# Fitting a helical minibinder to ribonuclease P protein component 2

A surface that mixes leucines and alanines with serines, arginines and exposed backbone poses a chemical problem: a binder must cover the nonpolar groups without leaving the polar ones short of partners. The site considered here, formed by helices and adjoining loops, belongs to ribonuclease P protein component 2 from Euryarchaeota.

Target sequence: MKNLPSSLRERKRYVAFEVLSAEKISRSELINEILASASSLLGDVGANLCNLWVLNFDGKRGVLRCAHDRVSMVRAALATINRVQGVRVGIHVLGTSGTVKKITETFMIQVDHTP

The starting design was a three-helix minibinder of 64 residues: QSAEIKKLAKKMAKAIKENNEETLKEVIAFYLEMVEKMPSPEEAKAFKQRFAQLVREALAELSQ

Predicted starting complex, target first:
């Protein structure tokens, strides 16, 4: 039983997503918009509790990591984005996973960080 | 109009709290349709800000 509280507090979820856009979207501008959307929708405290990190974005597909119990909040934040730096976009969640390995294998997305 | 936007925001907040993915997708679809119908980027931005505020308020109420 000694693992339950620590394991629950540190568990992560990985969210694969795809950006639909007629123009290139830079990784940094996308990250800024994702964080801004989360803060707008959830407030600064709520956004911080998501513990949101974009692990990679190749110009079309990406993977982010969040607290395991915040996936619905993150899904809402991604889906409510319709513009990045004036460029019209749509962001679709491709799937979620408890491991980086499964998410990268399923959606053929590489991550920057070595798991 | 204001009451309808509040209803949608409350539905989103509830879907988030309950992890109700199907309801969340429905709310997102309606939200995106409303944003796309806005006649200008400025009006869309104002709508998005108002909606986000209402979701935050609804989430706070659900935490009581």
């Amino acid at each position: 039983m000694k693992n339950l509280p620590s394991s629950l507090r540190e568990r992560k979820r990985y969210v694969a997503f795809e950006v639909l856009s007629a123009e290139k979207i830079s990784r940094s501008e996308l990250i800024n918009e994702i964080l801004a959307s989360a803060s707008s929708l959830l407030g600064d405290v709520g956004a911080n509790l998501c513990n949101l990190w974009v692990l990679n974005f190749d110009g079309k597909r990406g993977v982010l990591r969040c607290a395991h119990d915040r996936v619905s909040m993150v899904r809402a934040a991604l889906a409510t984005i319709n513009r990045v730096q004036g460029v019209r976009v749509g962001i679709h969640v491709l799937g979620t996973s408890g491991t980086v390995k499964k998410i990268t294998e399923t959606f053929m997305i590489q991550v920057d960080h070595t798991p | 109009q204001s009451a309808e936007i509040k209803k949608l925001a409350k539905k989103m907040a509830k879907a988030i709290k309950e992890n109700n993915e199907e309801t969340l997708k429905e709310v997102i679809a309606f939200y995106l349709e409303m944003v796309e119908k806005m006649p200008s980027p400025e009006e869309a931005k104002a709508f998005k800000q108002r909606f986000a505020q209402l979701v935050r308020e609804a989430l706070a109420e659900l935490s009581q």

All structures and effects on binding were computed, and none was measured. In each trial, a script made substitutions in the best design so far, the incumbent, and the variant was compared with it. Substituted residues always belong to the binder.

## The helical faces of the binder

Trial 1 combined Ile5 to Thr, Leu24 to Ile and Val55 to Thr, and was predicted to be deleterious. Ile5, in helix 1, had no steady contact, but Leu24 in helix 2 had rested against target Ser72 and Arg75, and Val55 in helix 3 against target Leu41. The variant could not be placed reliably, and no single substitution could be blamed.

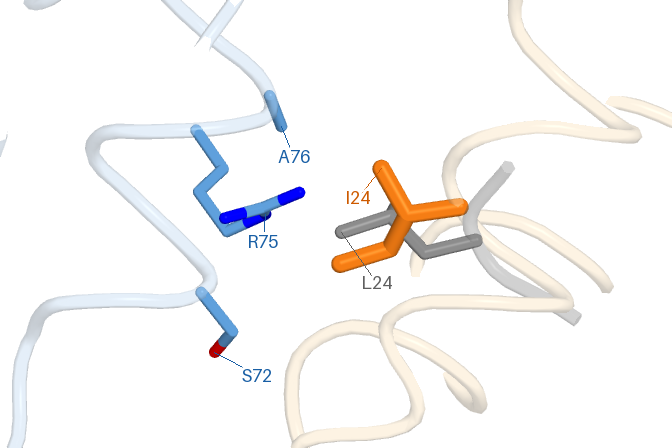
Leu24 to Ile beside target Ser72, Arg75 and Ala76, with the old side chain gray, the new one orange and target residues blue. Only one of the repeated predictions is pictured each time, with dashes for its possible hydrogen bonds; some don't hold up in repeat predictions, and the text doesn't count them.

In trial 2, Arg56 to Asn was predicted to be severely damaging. From helix 3, arginine had donated a hydrogen bond to the backbone of target Ser40 while lying along Leu41 and Leu42. Asparagine is probably too short to do both, and the binding mode became uncertain.

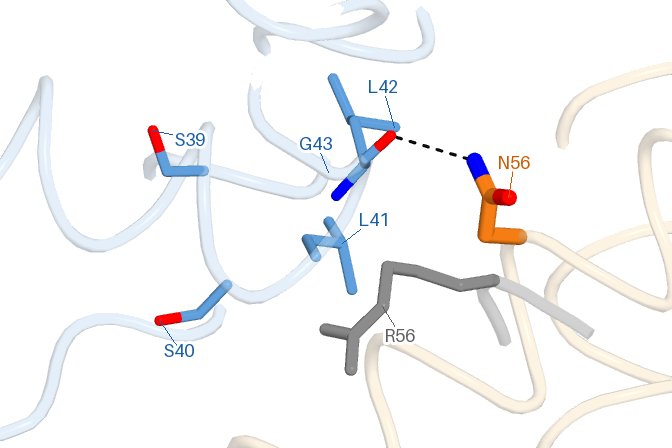
Arg56 to Asn near target residues Ser39 through Gly43.

Tyr31 to Lys, in trial 3, also scored far below the incumbent. The helix 2 tyrosine had covered target Thr80, and with lysine no dependable complex emerged. A flexible, charged chain was presumably a poor replacement for the broad ring.

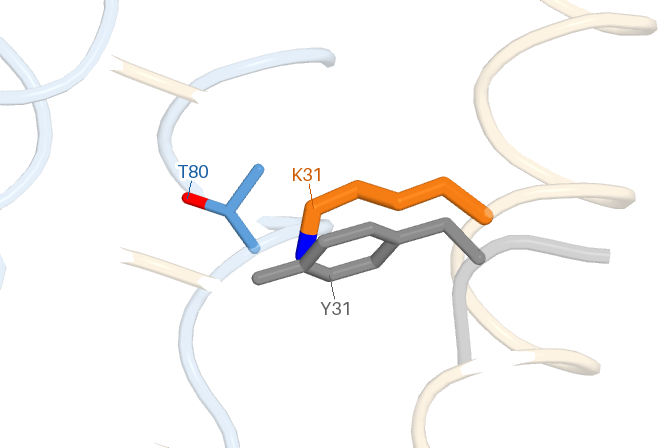
Tyr31 to Lys beside target Thr80.

Trial 4, Met12 to Leu in helix 1, was predicted to be beneficial and became the incumbent. Methionine had grazed target Leu41, Ala76 and Thr80; leucine grazed only Ala76, which binder Leu24 now also contacted. With so little direct contact, the gain may have come from how the binder's helices settled together.

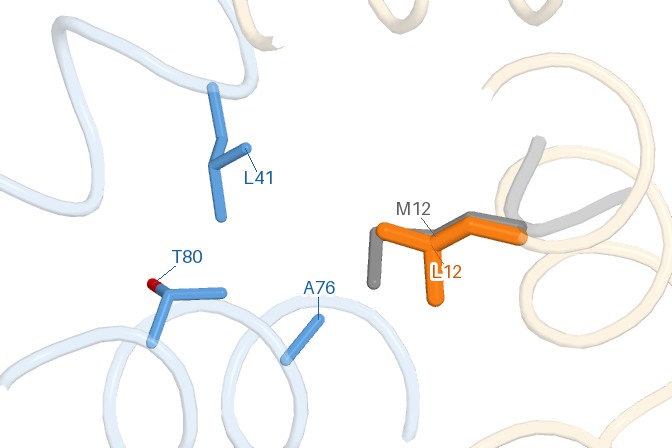
Met12 to Leu near target Leu41, Ala76 and Thr80.

## Backbone groups near target Leu41 and Ala79

In trial 5, Arg56 to Glu was predicted to bind far worse. The model no longer settled on a convincing arrangement. A carboxylate cannot donate arginine's hydrogen bond to target Ser40, and would probably be repelled by the backbone carbonyl.

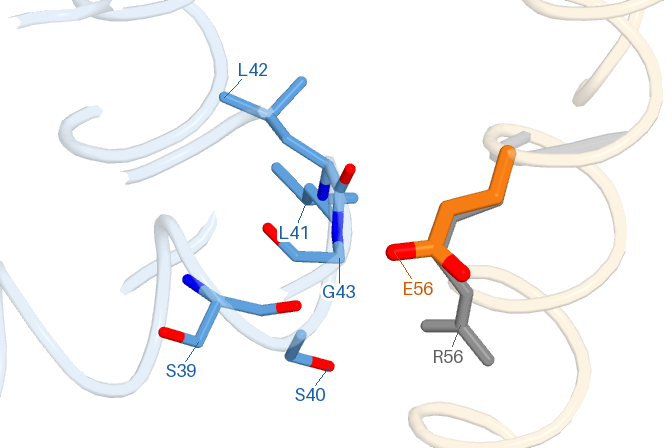
Arg56 to Glu near target Ser39 through Gly43, with the variant laid onto the earlier design's pose.

Trial 6 changed Val55 to His, which was predicted to be highly advantageous and was carried forward. Valine had simply touched target Leu41, whereas histidine both lay against it and hydrogen-bonded to its backbone. Binder Leu12 and Phe51 also closed on Leu41, although Ala52 lost that contact and Leu24 lost target Ala76. The imidazole plausibly suited this spot by offering a flat face and a polar edge together.

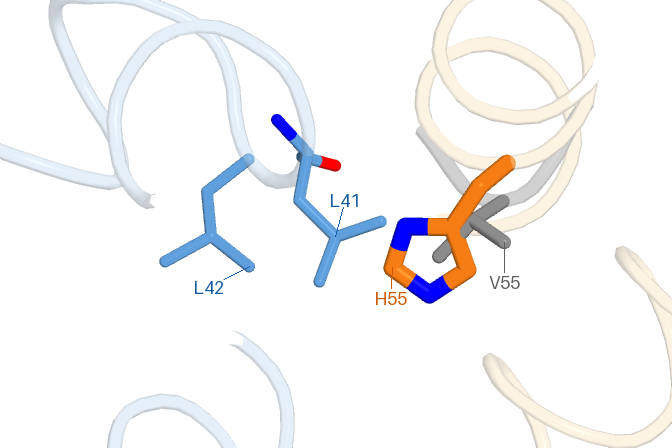
Val55 to His beside target Leu41 and Leu42.

Leu32 to Asn, in trial 7, scored far below the new incumbent. The helix 2 leucine had only brushed target Ala79, Thr80 and Asn82. Asparagine formed a hydrogen bond to the Ala79 backbone, while binder Leu12 lost touch with target Leu41. Burying an amide costs it its contact with water, and in these surroundings the new bond may not have repaid that cost.

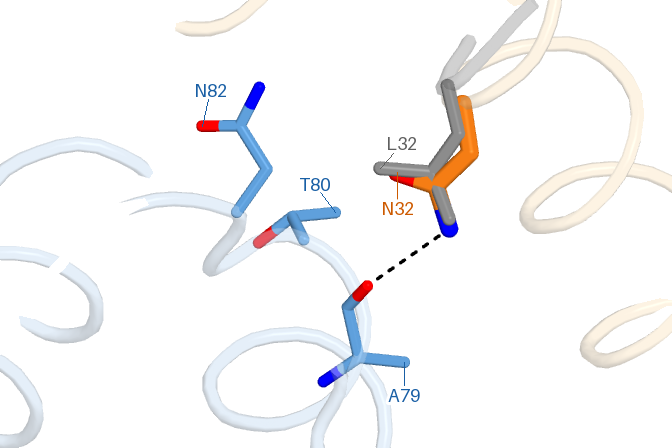
Leu32 to Asn near target Ala79, Thr80 and Asn82.

## Around target Ser72 and Arg75

In trial 8, Asn19 to His was predicted to be neutral, so asparagine stayed. Either side chain hydrogen-bonded to target Ser72 from the loop after helix 1, suggesting that the two were interchangeable in this role.

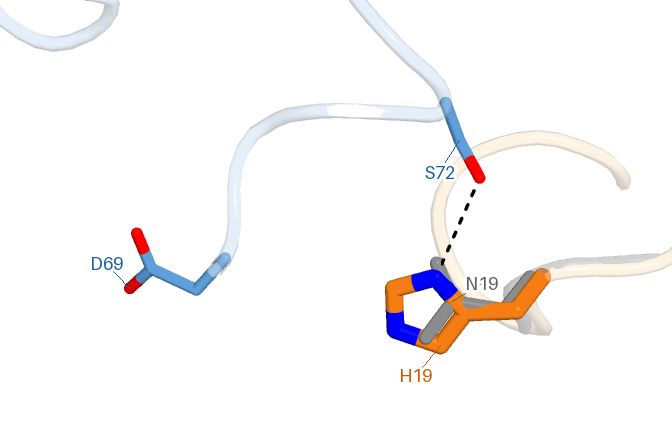
Asn19 to His near target Asp69 and Ser72.

Trial 9, Glu21 to Ala, scored level with the incumbent and was not adopted. This helix 2 glutamate had formed a salt bridge with target Arg75 in the starting design, but by now hardly reached it. Alanine made no steady contact, and apparently little was lost.

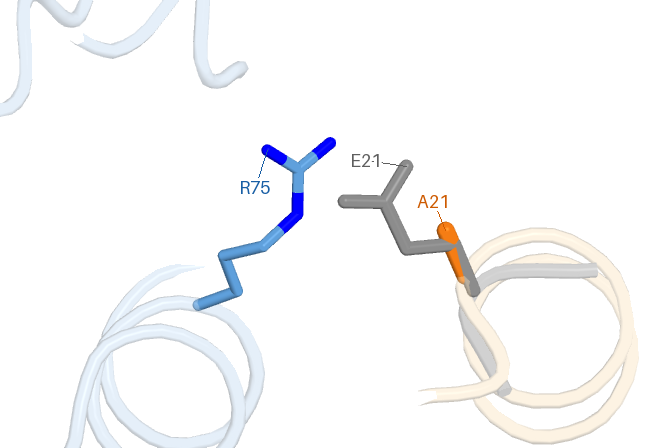
Glu21 to Ala beside target Arg75.

Trial 10 combined Glu21 to Asp, His55 to Gly and Leu59 to Met, and was predicted to be strongly deleterious. The complex could not be modelled with confidence. Glycine removed the ring and hydrogen bond at target Leu41, a likely cause given trial 6. However, Leu59 in helix 3 had contacted target Leu42 and Glu21 had skimmed Arg75, so the effects could not be separated.

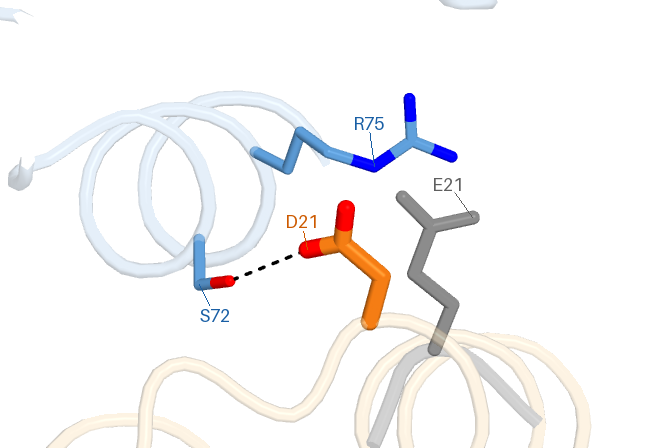
Glu21 to Asp near target Ser72 and Arg75.

## Helix 2 along the target surface

Trial 11 brought together Ile28 to Ala, Leu32 to Asn and Ala52 to Gly; the variant was predicted to bind better and became the incumbent. Alanine preserved isoleucine's contact with target Ala79. Asn32 again bonded to the Ala79 backbone, but now also nestled against Thr80 and Asn82. In helix 3, Gly52 only skimmed target Ser40 and Leu41, where alanine had pressed against Ser40. Binder Leu24 gained contacts with target Arg75 and Ala76, and binder Glu36 with Asn82. Meanwhile, binder Leu12 left target Leu41, and binder Lys48 lost its hydrogen bond to Asn82.

The same asparagine had been unfavorable alone in trial 7. Smaller side chains at 28 and 52 may have let the helices sit closer and seat the amide more snugly, although neither was tested separately.

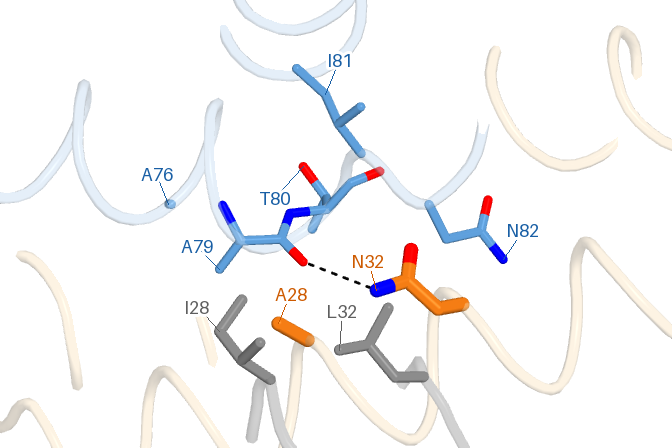
Leu32 to Asn and Ile28 to Ala near target Ala76, Ala79, Thr80, Ile81 and Asn82.

In trial 12, Glu21 to Lys was predicted to be tolerated, without displacing the incumbent. Glutamate had regained its salt bridge to target Arg75; lysine kept contact but put a like charge beside it, and binder Glu36 gained contact with target Arg88. Indifference to charge reversal suggested that the pair contributed little, perhaps because water screened it.

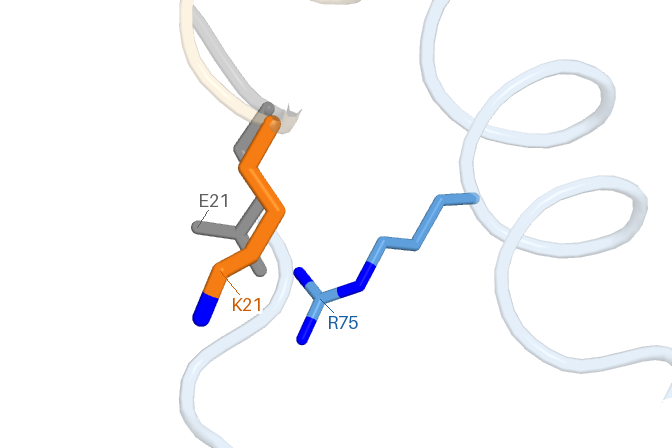
Glu21 to Lys beside target Arg75.

## Helix 3 and the target's Ser40 to Gly43 stretch

Phe51 to Ile, in trial 13, was predicted to be very damaging. Phenylalanine had reached target Leu41, whereas isoleucine made no lasting contact. Binder His55 lost its hydrogen bond to Leu41 and Asn19 its bond to target Ser72, though Ile16 gained a backbone bond to Ser72. The aromatic ring may thus have helped position the wider interface.

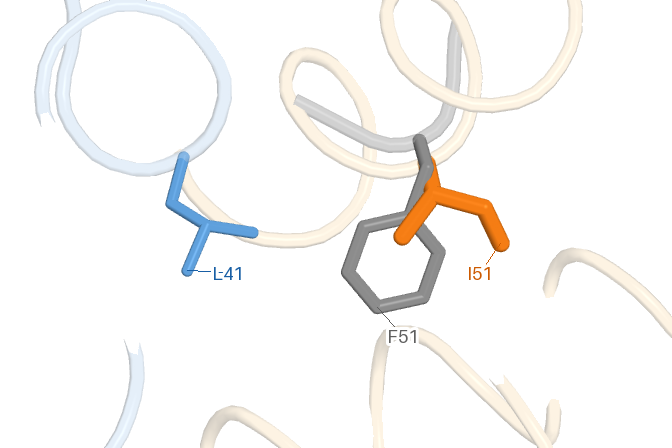
Phe51 to Ile beside target Leu41.

Trial 14 combined Asn32 to Thr, Gly52 to Trp and Leu59 to Ile, and scored far below the incumbent. Threonine kept the bond to target Ala79 but not the contacts with Thr80 and Asn82. Tryptophan spread across target Ser40, Leu41 and Thr80, while isoleucine gave up a faint contact with Leu42. Binder Glu36 lost its hold on target Asn82, and Arg56 left target Gly43. The bulky indole may have wedged the surfaces apart, but its effect was not isolated.

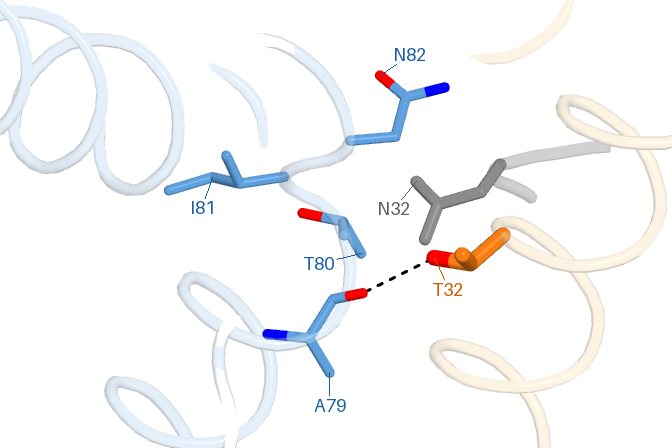
Asn32 to Thr near target Ala79, Thr80, Ile81 and Asn82.

In trial 15, Arg56 to Met was predicted to bind much worse. Methionine still lay against target Leu42 but lost the Gly43 contact and the hydrogen bond to the Ser40 backbone. Together with the asparagine and glutamate variants, this suggested that the position needed both length and a hydrogen-bond donor.

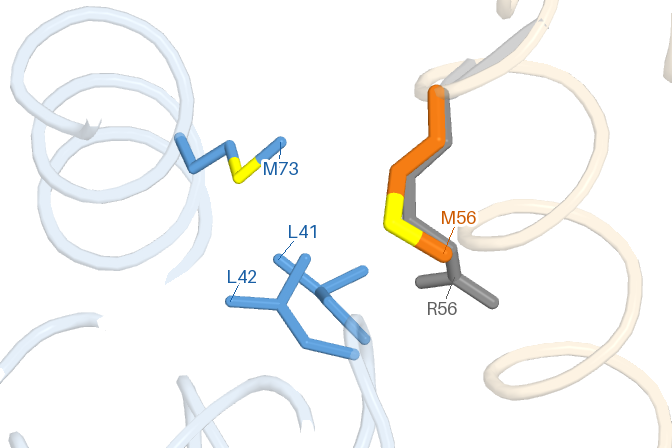
Arg56 to Met near target Leu41, Leu42 and Met73, with the old binder laid onto the new pose.

## The target helix from Ser72 to Ala76

Trial 16, Glu21 to Leu, was predicted to be neutral, and glutamate remained. Leucine leaned on target Arg75 without a salt bridge, again implying that this charge pair mattered little.

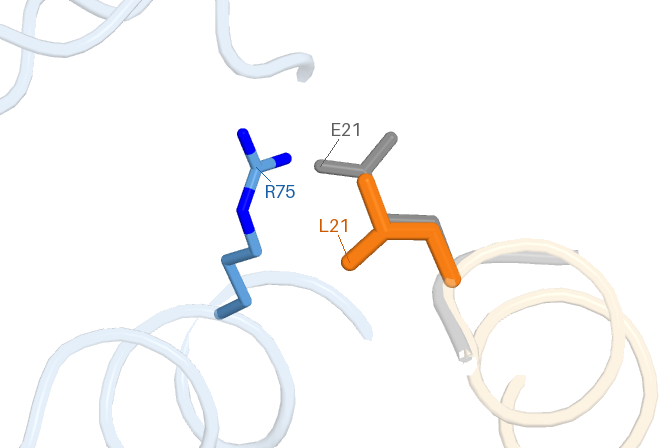
Glu21 to Leu beside target Arg75.

In trial 17, Ile16 to Glu scored about the same as the incumbent, which was retained. From helix 1, glutamate kept isoleucine's contacts with target Ser72, Met73 and Ala76 and added a backbone hydrogen bond to Ser72. Binder Leu12 gained contact with target Ala76, and Leu59 with Met73. These additions may merely have offset the cost of bringing a charge to a partly nonpolar patch.

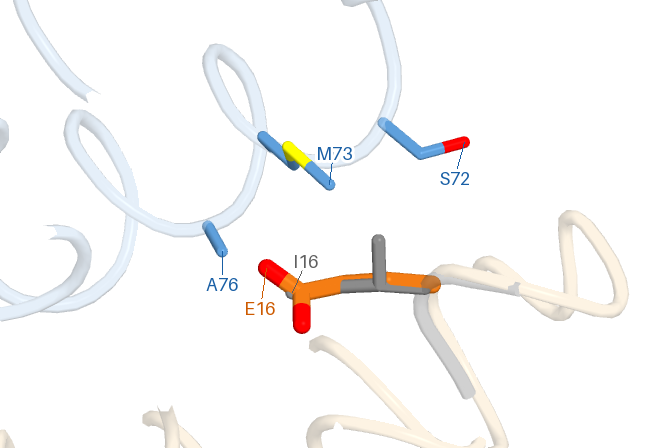
Ile16 to Glu near target Ser72, Met73 and Ala76.

## What the target asks of a binder

The best design was that of trial 11, carrying Met12 to Leu, Ile28 to Ala, Leu32 to Asn, Ala52 to Gly and Val55 to His. It was predicted to bind far better than the starting design, with a confidently modelled interface.

Final sequence: QSAEIKKLAKKLAKAIKENNEETLKEVAAFYNEMVEKMPSPEEAKAFKQRFGQLHREALAELSQ

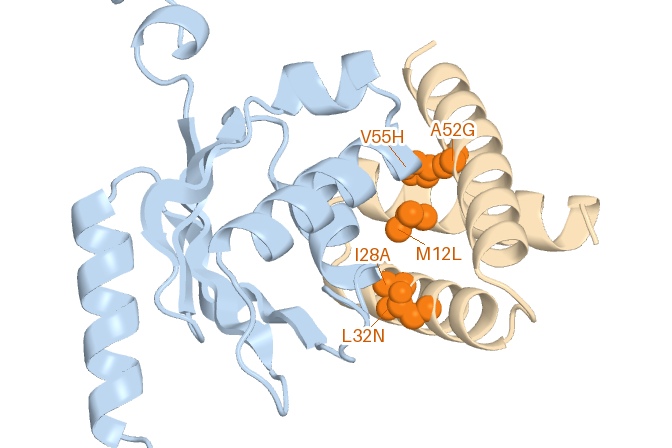
The final complex, with the target pale blue, the binder pale orange and side chains that differ from the start as orange spheres.

The predictions favored a binder whose helix 3 both covered the target's Ser40 to Gly43 stretch and bonded to its backbone. That meant an aromatic Phe51 against target Leu41, a hydrogen-bonding ring at His55, and the long donor side chain of Arg56 reaching target Ser40. On helix 2 they favored Tyr31 over target Thr80, and Asn32 at the target's Ala79 backbone when accompanied by small residues at 28 and 52. Leucine was preferred to methionine at binder position 12.

The edge near target Ser72 and Arg75 was more permissive: binder position 16 accepted isoleucine or glutamate, 19 either hydrogen-bonding side chain tried, and 21 either charge or none. The predictions argued against replacing Arg56, removing the rings at 31 or 51, or introducing Asn32 alone, and less certainly against glycine at 55 or bulk at 52.